# A minibinder for a GNAT superfamily N-acetyltransferase

The target was a GNAT superfamily N-acetyltransferase from Micromonosporaceae.

Target sequence: MPITVRRLTTADLDVARTLRLTALKDAPTAFLSTYEGTVTRTDEEWRSWIEAVTVFAAFVDGKPAGMVGAVRDELEADVTELISMWVAPEARGARLAQRLTDAVVEHARSVGDRAVHLEVVWGNDAAEAAYLRYGFAHIPARKAGQRDRSMWLGL

Starting binder sequence: MTKEEIKRELRRLLDENGFKATDEQVDRLVERFRERYGKDGKDVTKDDVDEFFERIKYTIDSA

Co-folded model of the target and the binder:
């Protein structure tokens, strides 16, 4: 089945909105944003979001099946933060998370950033393992025997 | 502001903007706020918390 990944822009607002709302409905505990709080966004608010976040979507056989966001890291200069990763349940096993991560890494390289940072959700062992296999590493824990939620990939 | 005052303000902002967060998730946001605004020992203000929230409100999802 053909898989494509591309950036969504303000020209893609309807697709971006539908995909984001679908993700929030599917995985309500994965995000601080809620479907209920987001579904009421005005067109201006949706435009502000797609302008503030570089959003990539994955398509399987032409249908949207996953997303990820890239933003500037809030603490570190020249670092891209990977946020809002979601893959539709029916598309799991098609390596969409890897393909979406590739898009964020290529974005980070294209803007000259030195690393990609993410905050892994505790309890999501599958996501943590996937990021480790991709090449992300936890930073050294501040407390012995613990891993920091921050994971980094040097570019 | 004290840690508890910061946490209360972040909880208020999250609630007003349609977010849902556990105490652990809010504590993590307080930690991130203090790393940016509280490093030099200067008092942080409600306006600092508001500014932090505006910078992160589209980006506070985990990966």

All structures and outcomes described here were predicted by computation, and none was tested experimentally.

## The second helix and the C-terminal tail

Round 1 introduced Leu14Asn + Ala21Phe + Arg32Tyr + Glu35Asp into the starting binder, which served as the current lead. Leu14, in helix 1, had no stable target contact, and loop residue Ala21 rested against target Leu32. In helix 2, Arg32 formed salt bridges with target Glu74 and Glu81, while Glu35 met target Leu75 and Arg142. Carrying these substitutions, the binder was predicted to be severely impaired in binding. It could not be placed reliably on the target, and no single substitution could be blamed.

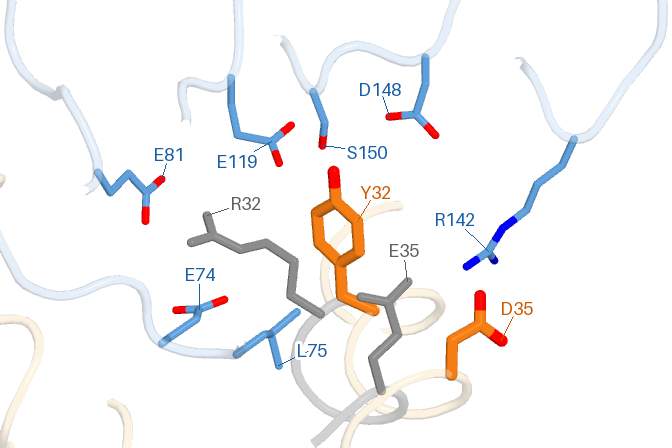
Arg32Tyr + Glu35Asp are overlaid on the earlier pose near target Glu74, Glu81 and Arg142, with old side chains gray, new ones orange and target residues blue. In every panel, a dashed line is a polar contact in that particular model; the text goes by what most predictions agree on, which may be fewer bonds.

Round 2 tried Thr59Met + Asp61Asn. Thr59, in helix 3, lay against target Val71 and Ile83. Asp61, in the tail, formed a salt bridge with target Arg20 and hydrogen bonds with target Ser84 and the Leu32 backbone. With this pair, the computed verdict was a large loss of binding. No dependable pose emerged; removing the charge opposite target Arg20 or crowding binder position 59 could have been responsible.

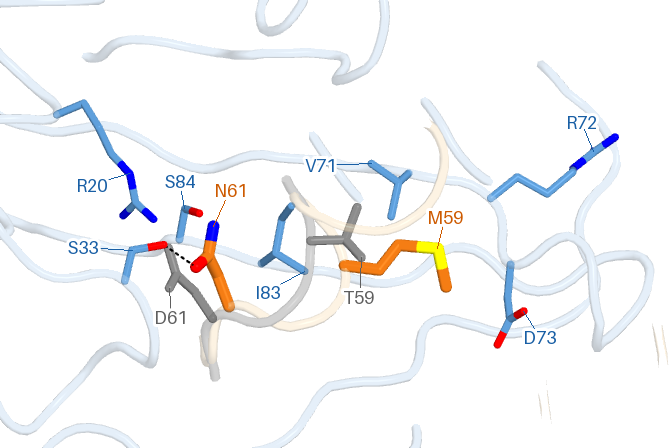
Thr59Met + Asp61Asn are shown with target Arg20, Val71, Ile83 and Ser84.

Round 3 combined Leu14Tyr + Lys20Leu + Arg32Glu + Ala63Gly. Of the newly varied residues, Lys20 shared a backbone hydrogen bond with target Leu32, and terminal Ala63 nestled among target Leu82, Leu118 and Tyr131. The variant was predicted to bind far worse. Its placement was uncertain, although a glutamate facing target Glu74 and Glu81 would plausibly be repelled.

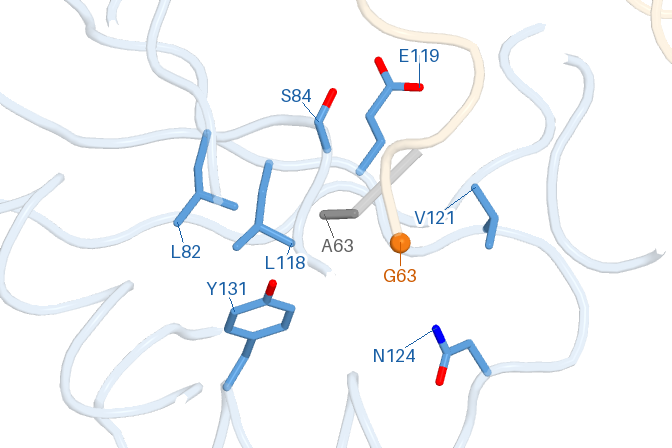
Ala63Gly is shown among target Leu82, Leu118 and Tyr131.

Round 4 made Ala63Tyr alone, replacing the methyl group in that same niche with an aromatic side chain. Predicted affinity stayed about the same, and the substitution was not kept. The tyrosine only grazed target Glu81, Glu119 and Val121, and binder Ser62 lost its backbone hydrogen bond to target Ser84. The contacts did not explain why these losses cost so little.

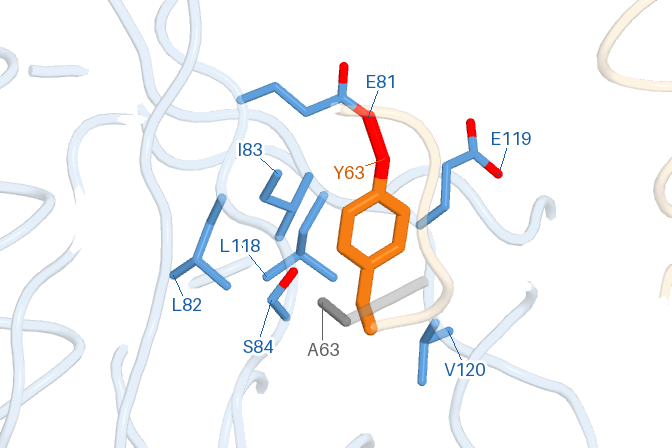
Ala63Tyr is shown with target Glu81, Ser84, Leu118 and Glu119.

In round 5, Arg32His + Thr59Tyr altered the residues facing the target's Glu74/Glu81 pair and its Val71/Ile83 patch, respectively. Relative to the current lead, they weakened the modelled association. No reliable complex was obtained, but the ring may have been too large for the threonine's place.

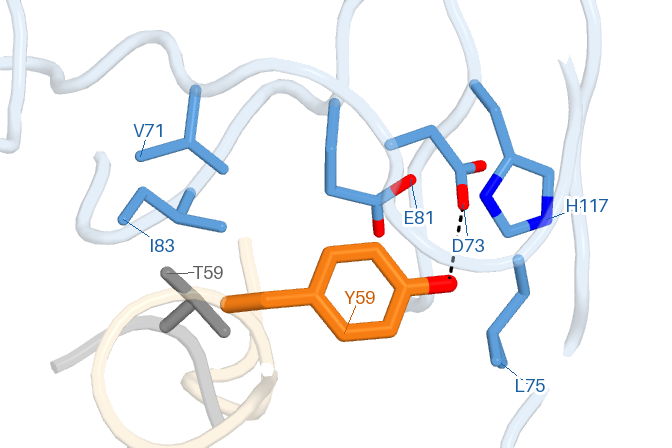
Thr59Tyr is shown near target Val71, Glu81 and Ile83.

## Around the target's Arg147–Asp148 loop

Round 6 introduced Glu24Asp early in helix 2, where the glutamate had only brushed target Trp122. Carrying it, the binder showed improved predicted binding and became the current lead. Asp24 settled against target Arg147 and Asp148 and hydrogen-bonded to their backbone. The shorter side chain probably positioned its carboxylate well enough to outweigh the like charge of target Asp148. Binder Gly18 also gained a backbone hydrogen bond with target Thr34, although binder Thr59 and Ala63 shed some contacts.

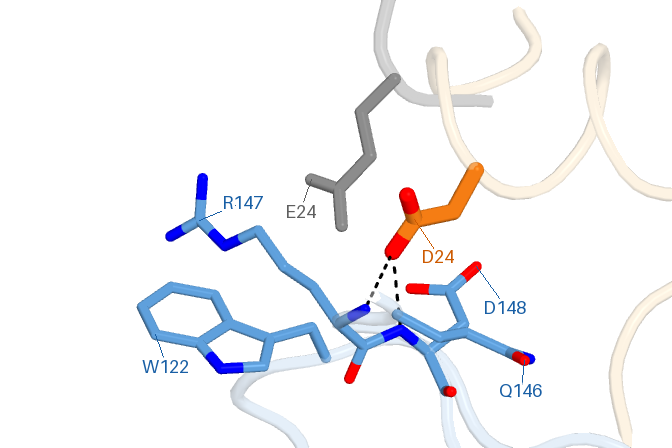
Glu24Asp is shown with target Trp122, Arg147 and Asp148.

Round 7 tested Arg28Ala + Arg36Lys in helix 2. Arg28 had formed salt bridges with target Glu119 and Asp148, whereas Arg36 scarcely reached target Glu74. The computed verdict was impaired binding. Ala28 lay against target Gly145 and Gln146, Lys36 remained marginal, and binder Asp24 lost its hydrogen bonds to the loop. Removing the Arg28 salt bridges seemed the likelier cause, though it was not isolated.

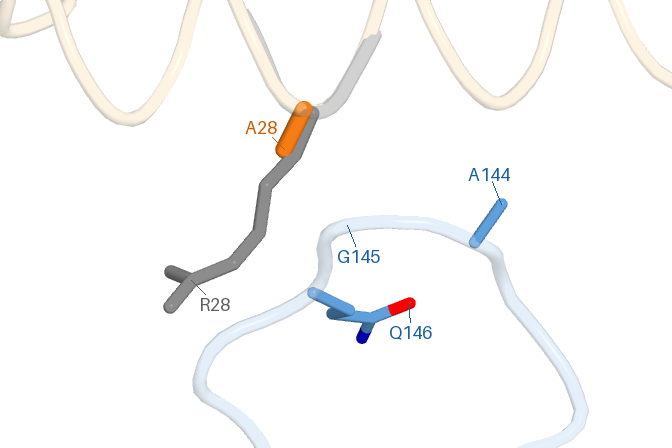
Arg28Ala is shown near target Ala144, Gly145 and Gln146, with the old binder overlaid on the new pose.

Round 8 paired Arg32Lys + Arg36Glu. In the current lead, Arg32 touched target Leu75 and paired with target Glu81, while Arg36 skirted target Glu74. The variant was predicted to bind worse. Lys32 made only glancing contact with target Lys143, and Glu36 brought a negative charge close to target Glu74, suggesting both lost attraction and added repulsion.

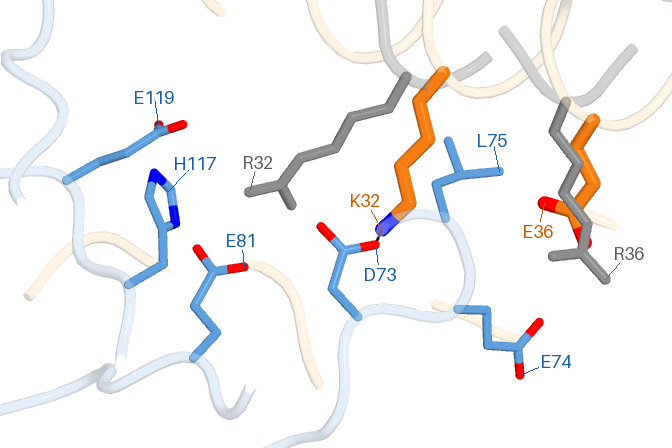
Arg32Lys + Arg36Glu are shown opposite target Glu74, Leu75 and Glu81.

Round 9 brought Asp24Ile + Arg32Thr + Arg36Tyr + Ala63Pro, altering the loop-binding aspartate, the same two arginines, and the alanine whose backbone bonded to target Glu119. Predicted affinity fell sharply. No pose could be trusted, but isoleucine cannot reproduce aspartate's side-chain hydrogen bonds and proline lacks a backbone NH, so either might have contributed.

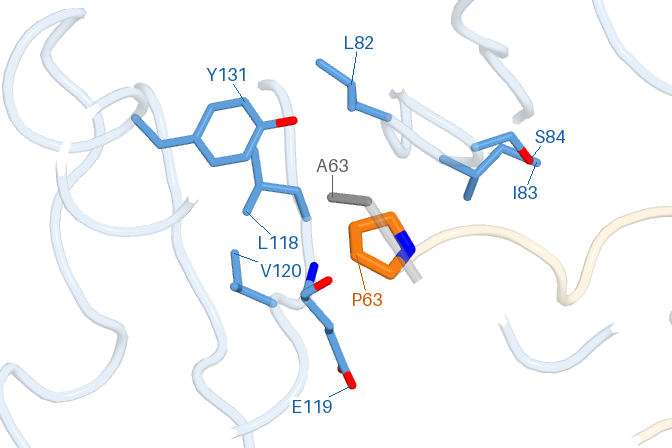
Ala63Pro is overlaid on the earlier pose near target Leu118, Glu119 and Tyr131.

Round 10 applied Asp24Asn + Asp61Met + Ser62Ile + Ala63Lys, changing the loop contact along with a tail that had engaged target Arg20, Ser84 and Glu119. Relative to the current lead, the set greatly weakened the modelled association. The binder's position was unresolved. As in round 2, the charge of binder Asp61 had been removed, a possible shared cause.

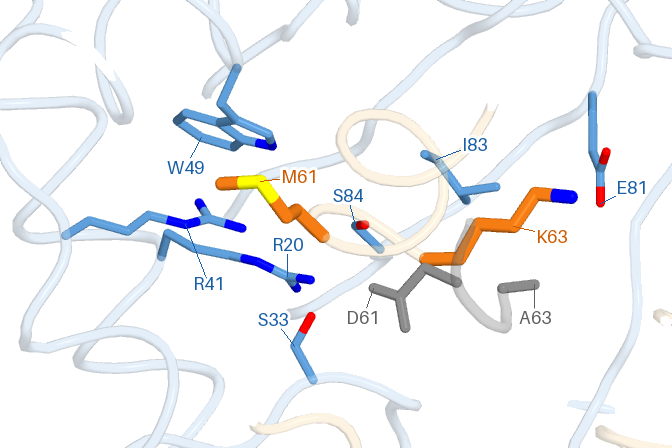
Asp61Met + Ala63Lys are overlaid on the earlier pose near target Arg20, Glu81 and Ser84.

## The periphery and the tail

Round 11 made Asp48Ile at a helix 3 position with no lasting target contact. Carrying it, the binder was predicted to be impaired in binding. Ile48 made no stable contact either, yet binder Asp24 lost its hydrogen bonds to target Arg147 and Asp148. This distant effect had no evident explanation.

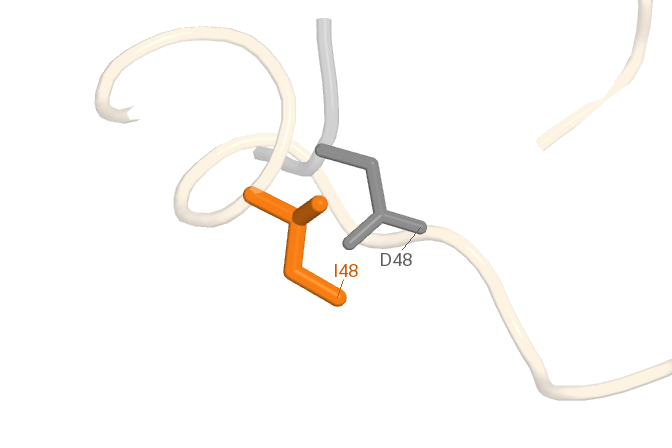
Asp48Ile is shown with no target residue close enough to draw.

Round 12 introduced Thr22Tyr in the loop before helix 2, where the threonine hydrogen-bonded to target Asp148. The computed verdict was essentially no change in binding, and the current lead stood. Tyr22 leaned on target Arg147, perhaps trading a hydrogen bond for packing of similar worth.

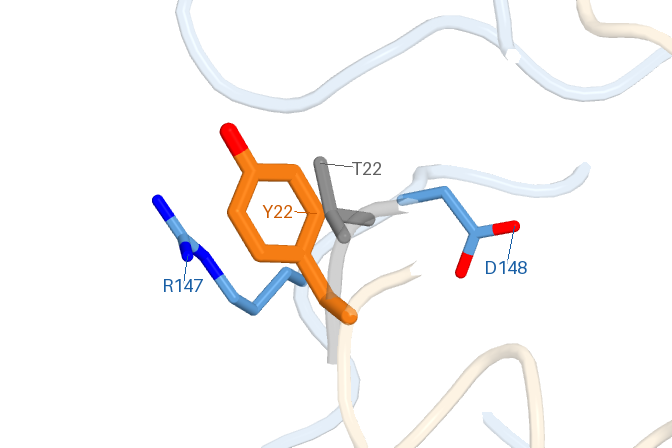
Thr22Tyr is shown beside target Arg147 and Asp148.

In round 13, Asp24Ser + Asp61Tyr replaced the carboxylates that engaged the target's loop backbone and its Arg20, respectively. The variant was predicted to bind far worse. Like the other variants lacking Asp61, it had no credible pose, which suggested an anchoring role, although that residue was never changed alone.

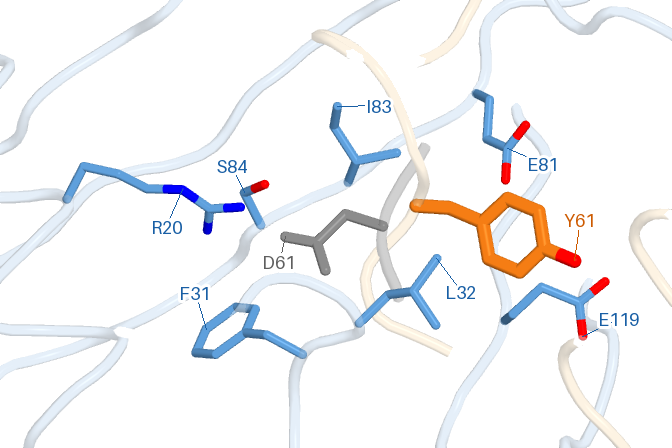
Asp61Tyr is shown with target Arg20, Phe31, Leu32 and Ser84.

Round 14 combined Gln25Asn + Arg32Ile + Val44Thr + Ser62Val. Gln25, in helix 2, touched target Leu32, and Arg32 met target Leu75 and Glu81. Loop residue Val44 had no stable partner, and Ser62 bonded through its backbone to target Ser84. Predicted affinity improved, and this variant became the current lead.

Val62 kept the backbone bond and added packing against target Leu32, Glu119 and Val121, while Ile32 lay against target Glu74 and Leu75. Asn25 still touched target Leu32, and Thr44 remained uninvolved. Added nonpolar contact was a plausible reason, though credit could not be divided. A salt bridge from binder position 32 was evidently dispensable in this setting.

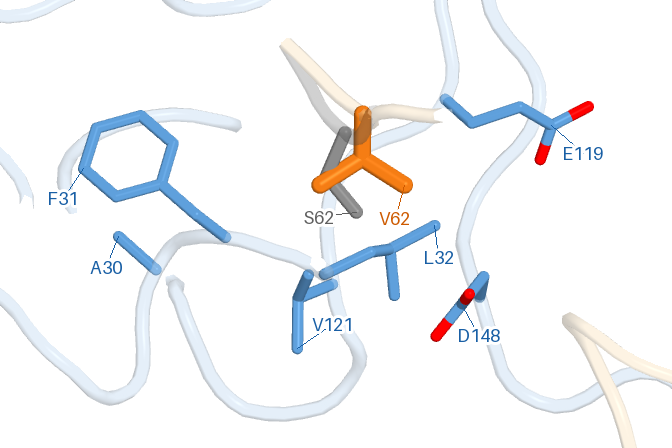
Ser62Val is shown with target Leu32, Glu119 and Val121.

## Polar side chains on the helices

Round 15 tried Asn25Gln + Glu51Ala, restoring glutamine beside target Leu32 and removing a helix 3 charge that had no steady partner on the target. Relative to the current lead, the pair strengthened the modelled association and was carried forward. Gln25 kept the packing and hydrogen-bonded to target Asp148, while binder Phe19 and Ala21 regained contact with target Leu32. The longer amide's reach may have helped, but so might alanine's preference for helices.

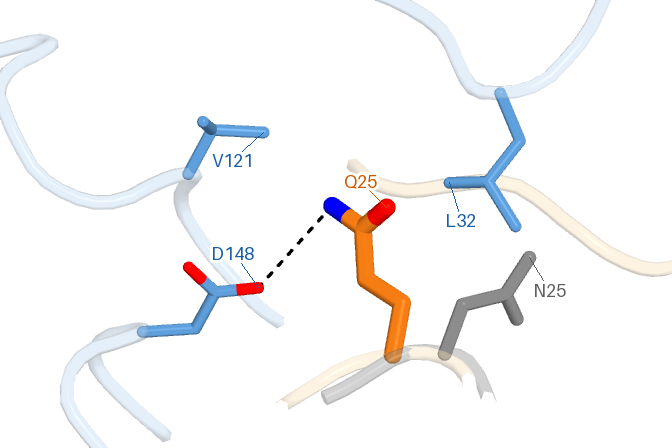
Asn25Gln is shown with target Leu32, Val121 and Asp148.

Round 16 reversed a charge with Asp15Lys, at a helix 1 position lacking stable target contact. Carrying it, the binder was about unchanged in predicted binding, and it was not retained. Lys15 likewise found no partner, probably explaining why its charge mattered little.

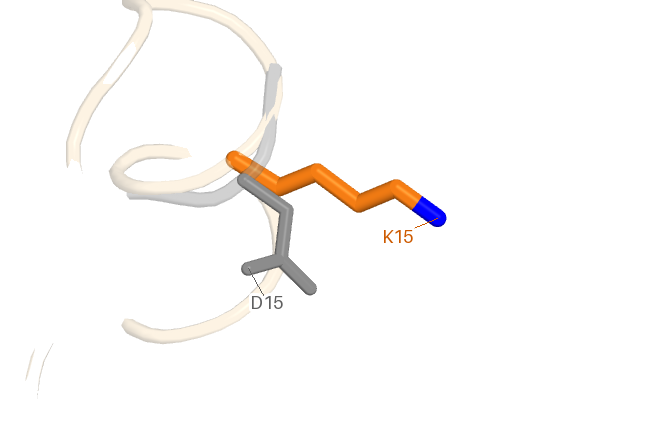
Asp15Lys is shown with no target residue within drawing range.

Round 17 introduced Arg55Asn in helix 3, where the arginine formed a salt bridge with target Glu74. The computed verdict was a large impairment of binding. Asn55 had no lasting target contact, and binder Glu31 lost both its packing against target Leu75 and its salt bridge with target Arg142. The long, positive side chain had probably helped hold this edge of the interface together.

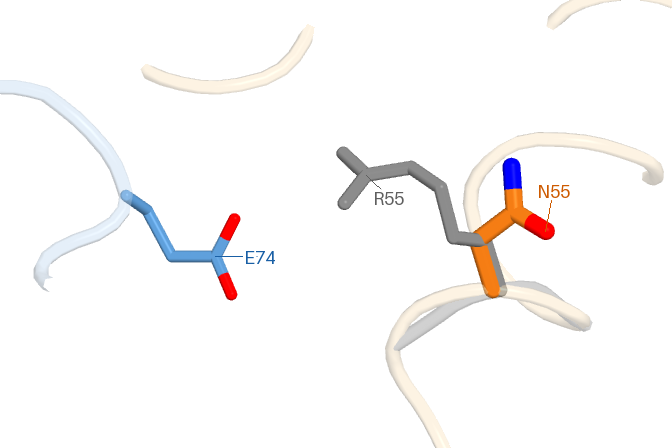
Arg55Asn is shown opposite target Glu74.

## The interface as a whole

The best design came from round 15 and was predicted to bind far better than the start. It carried Glu24Asp + Arg32Ile + Val44Thr + Glu51Ala + Ser62Val.

Final binder sequence: MTKEEIKRELRRLLDENGFKATDDQVDRLVEIFRERYGKDGKDTTKDDVDAFFERIKYTIDVA

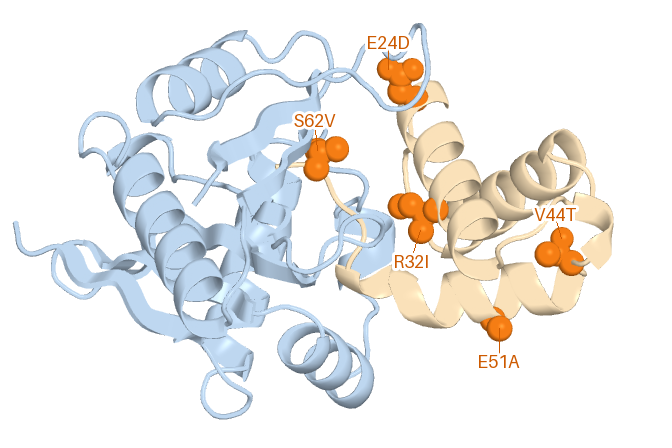
The final complex is shown with the target pale blue, the binder pale orange and the side chains that differ from the start as orange spheres.

The predictions favored a binder tail with aspartate at 61 facing target Arg20, and backbone hydrogen bonds from positions 62 and 63 to target Ser84 and Glu119. On the helices, they favored a short carboxylate at 24 for the target's Arg147–Asp148 backbone, and arginines at 28 and 55 for its acidic side chains. Branched nonpolar residues at 32 and 62 and glutamine at 25 belonged to favorable combinations. Among these side-chain preferences, only those at 24 and 55 rested on single substitutions. Binder residues 18–21 lined target Leu32–Thr34, and binder Tyr58, never varied, lay against target Trp49 and its neighbors.

The predictions disfavored variants that removed binder Asp61, Arg28 or Arg55, enlarged Thr59, or placed acids at 32 or 36 opposite the target's glutamates. They also disfavored isoleucine at 48, a reminder that a position without target contacts was not necessarily free to change.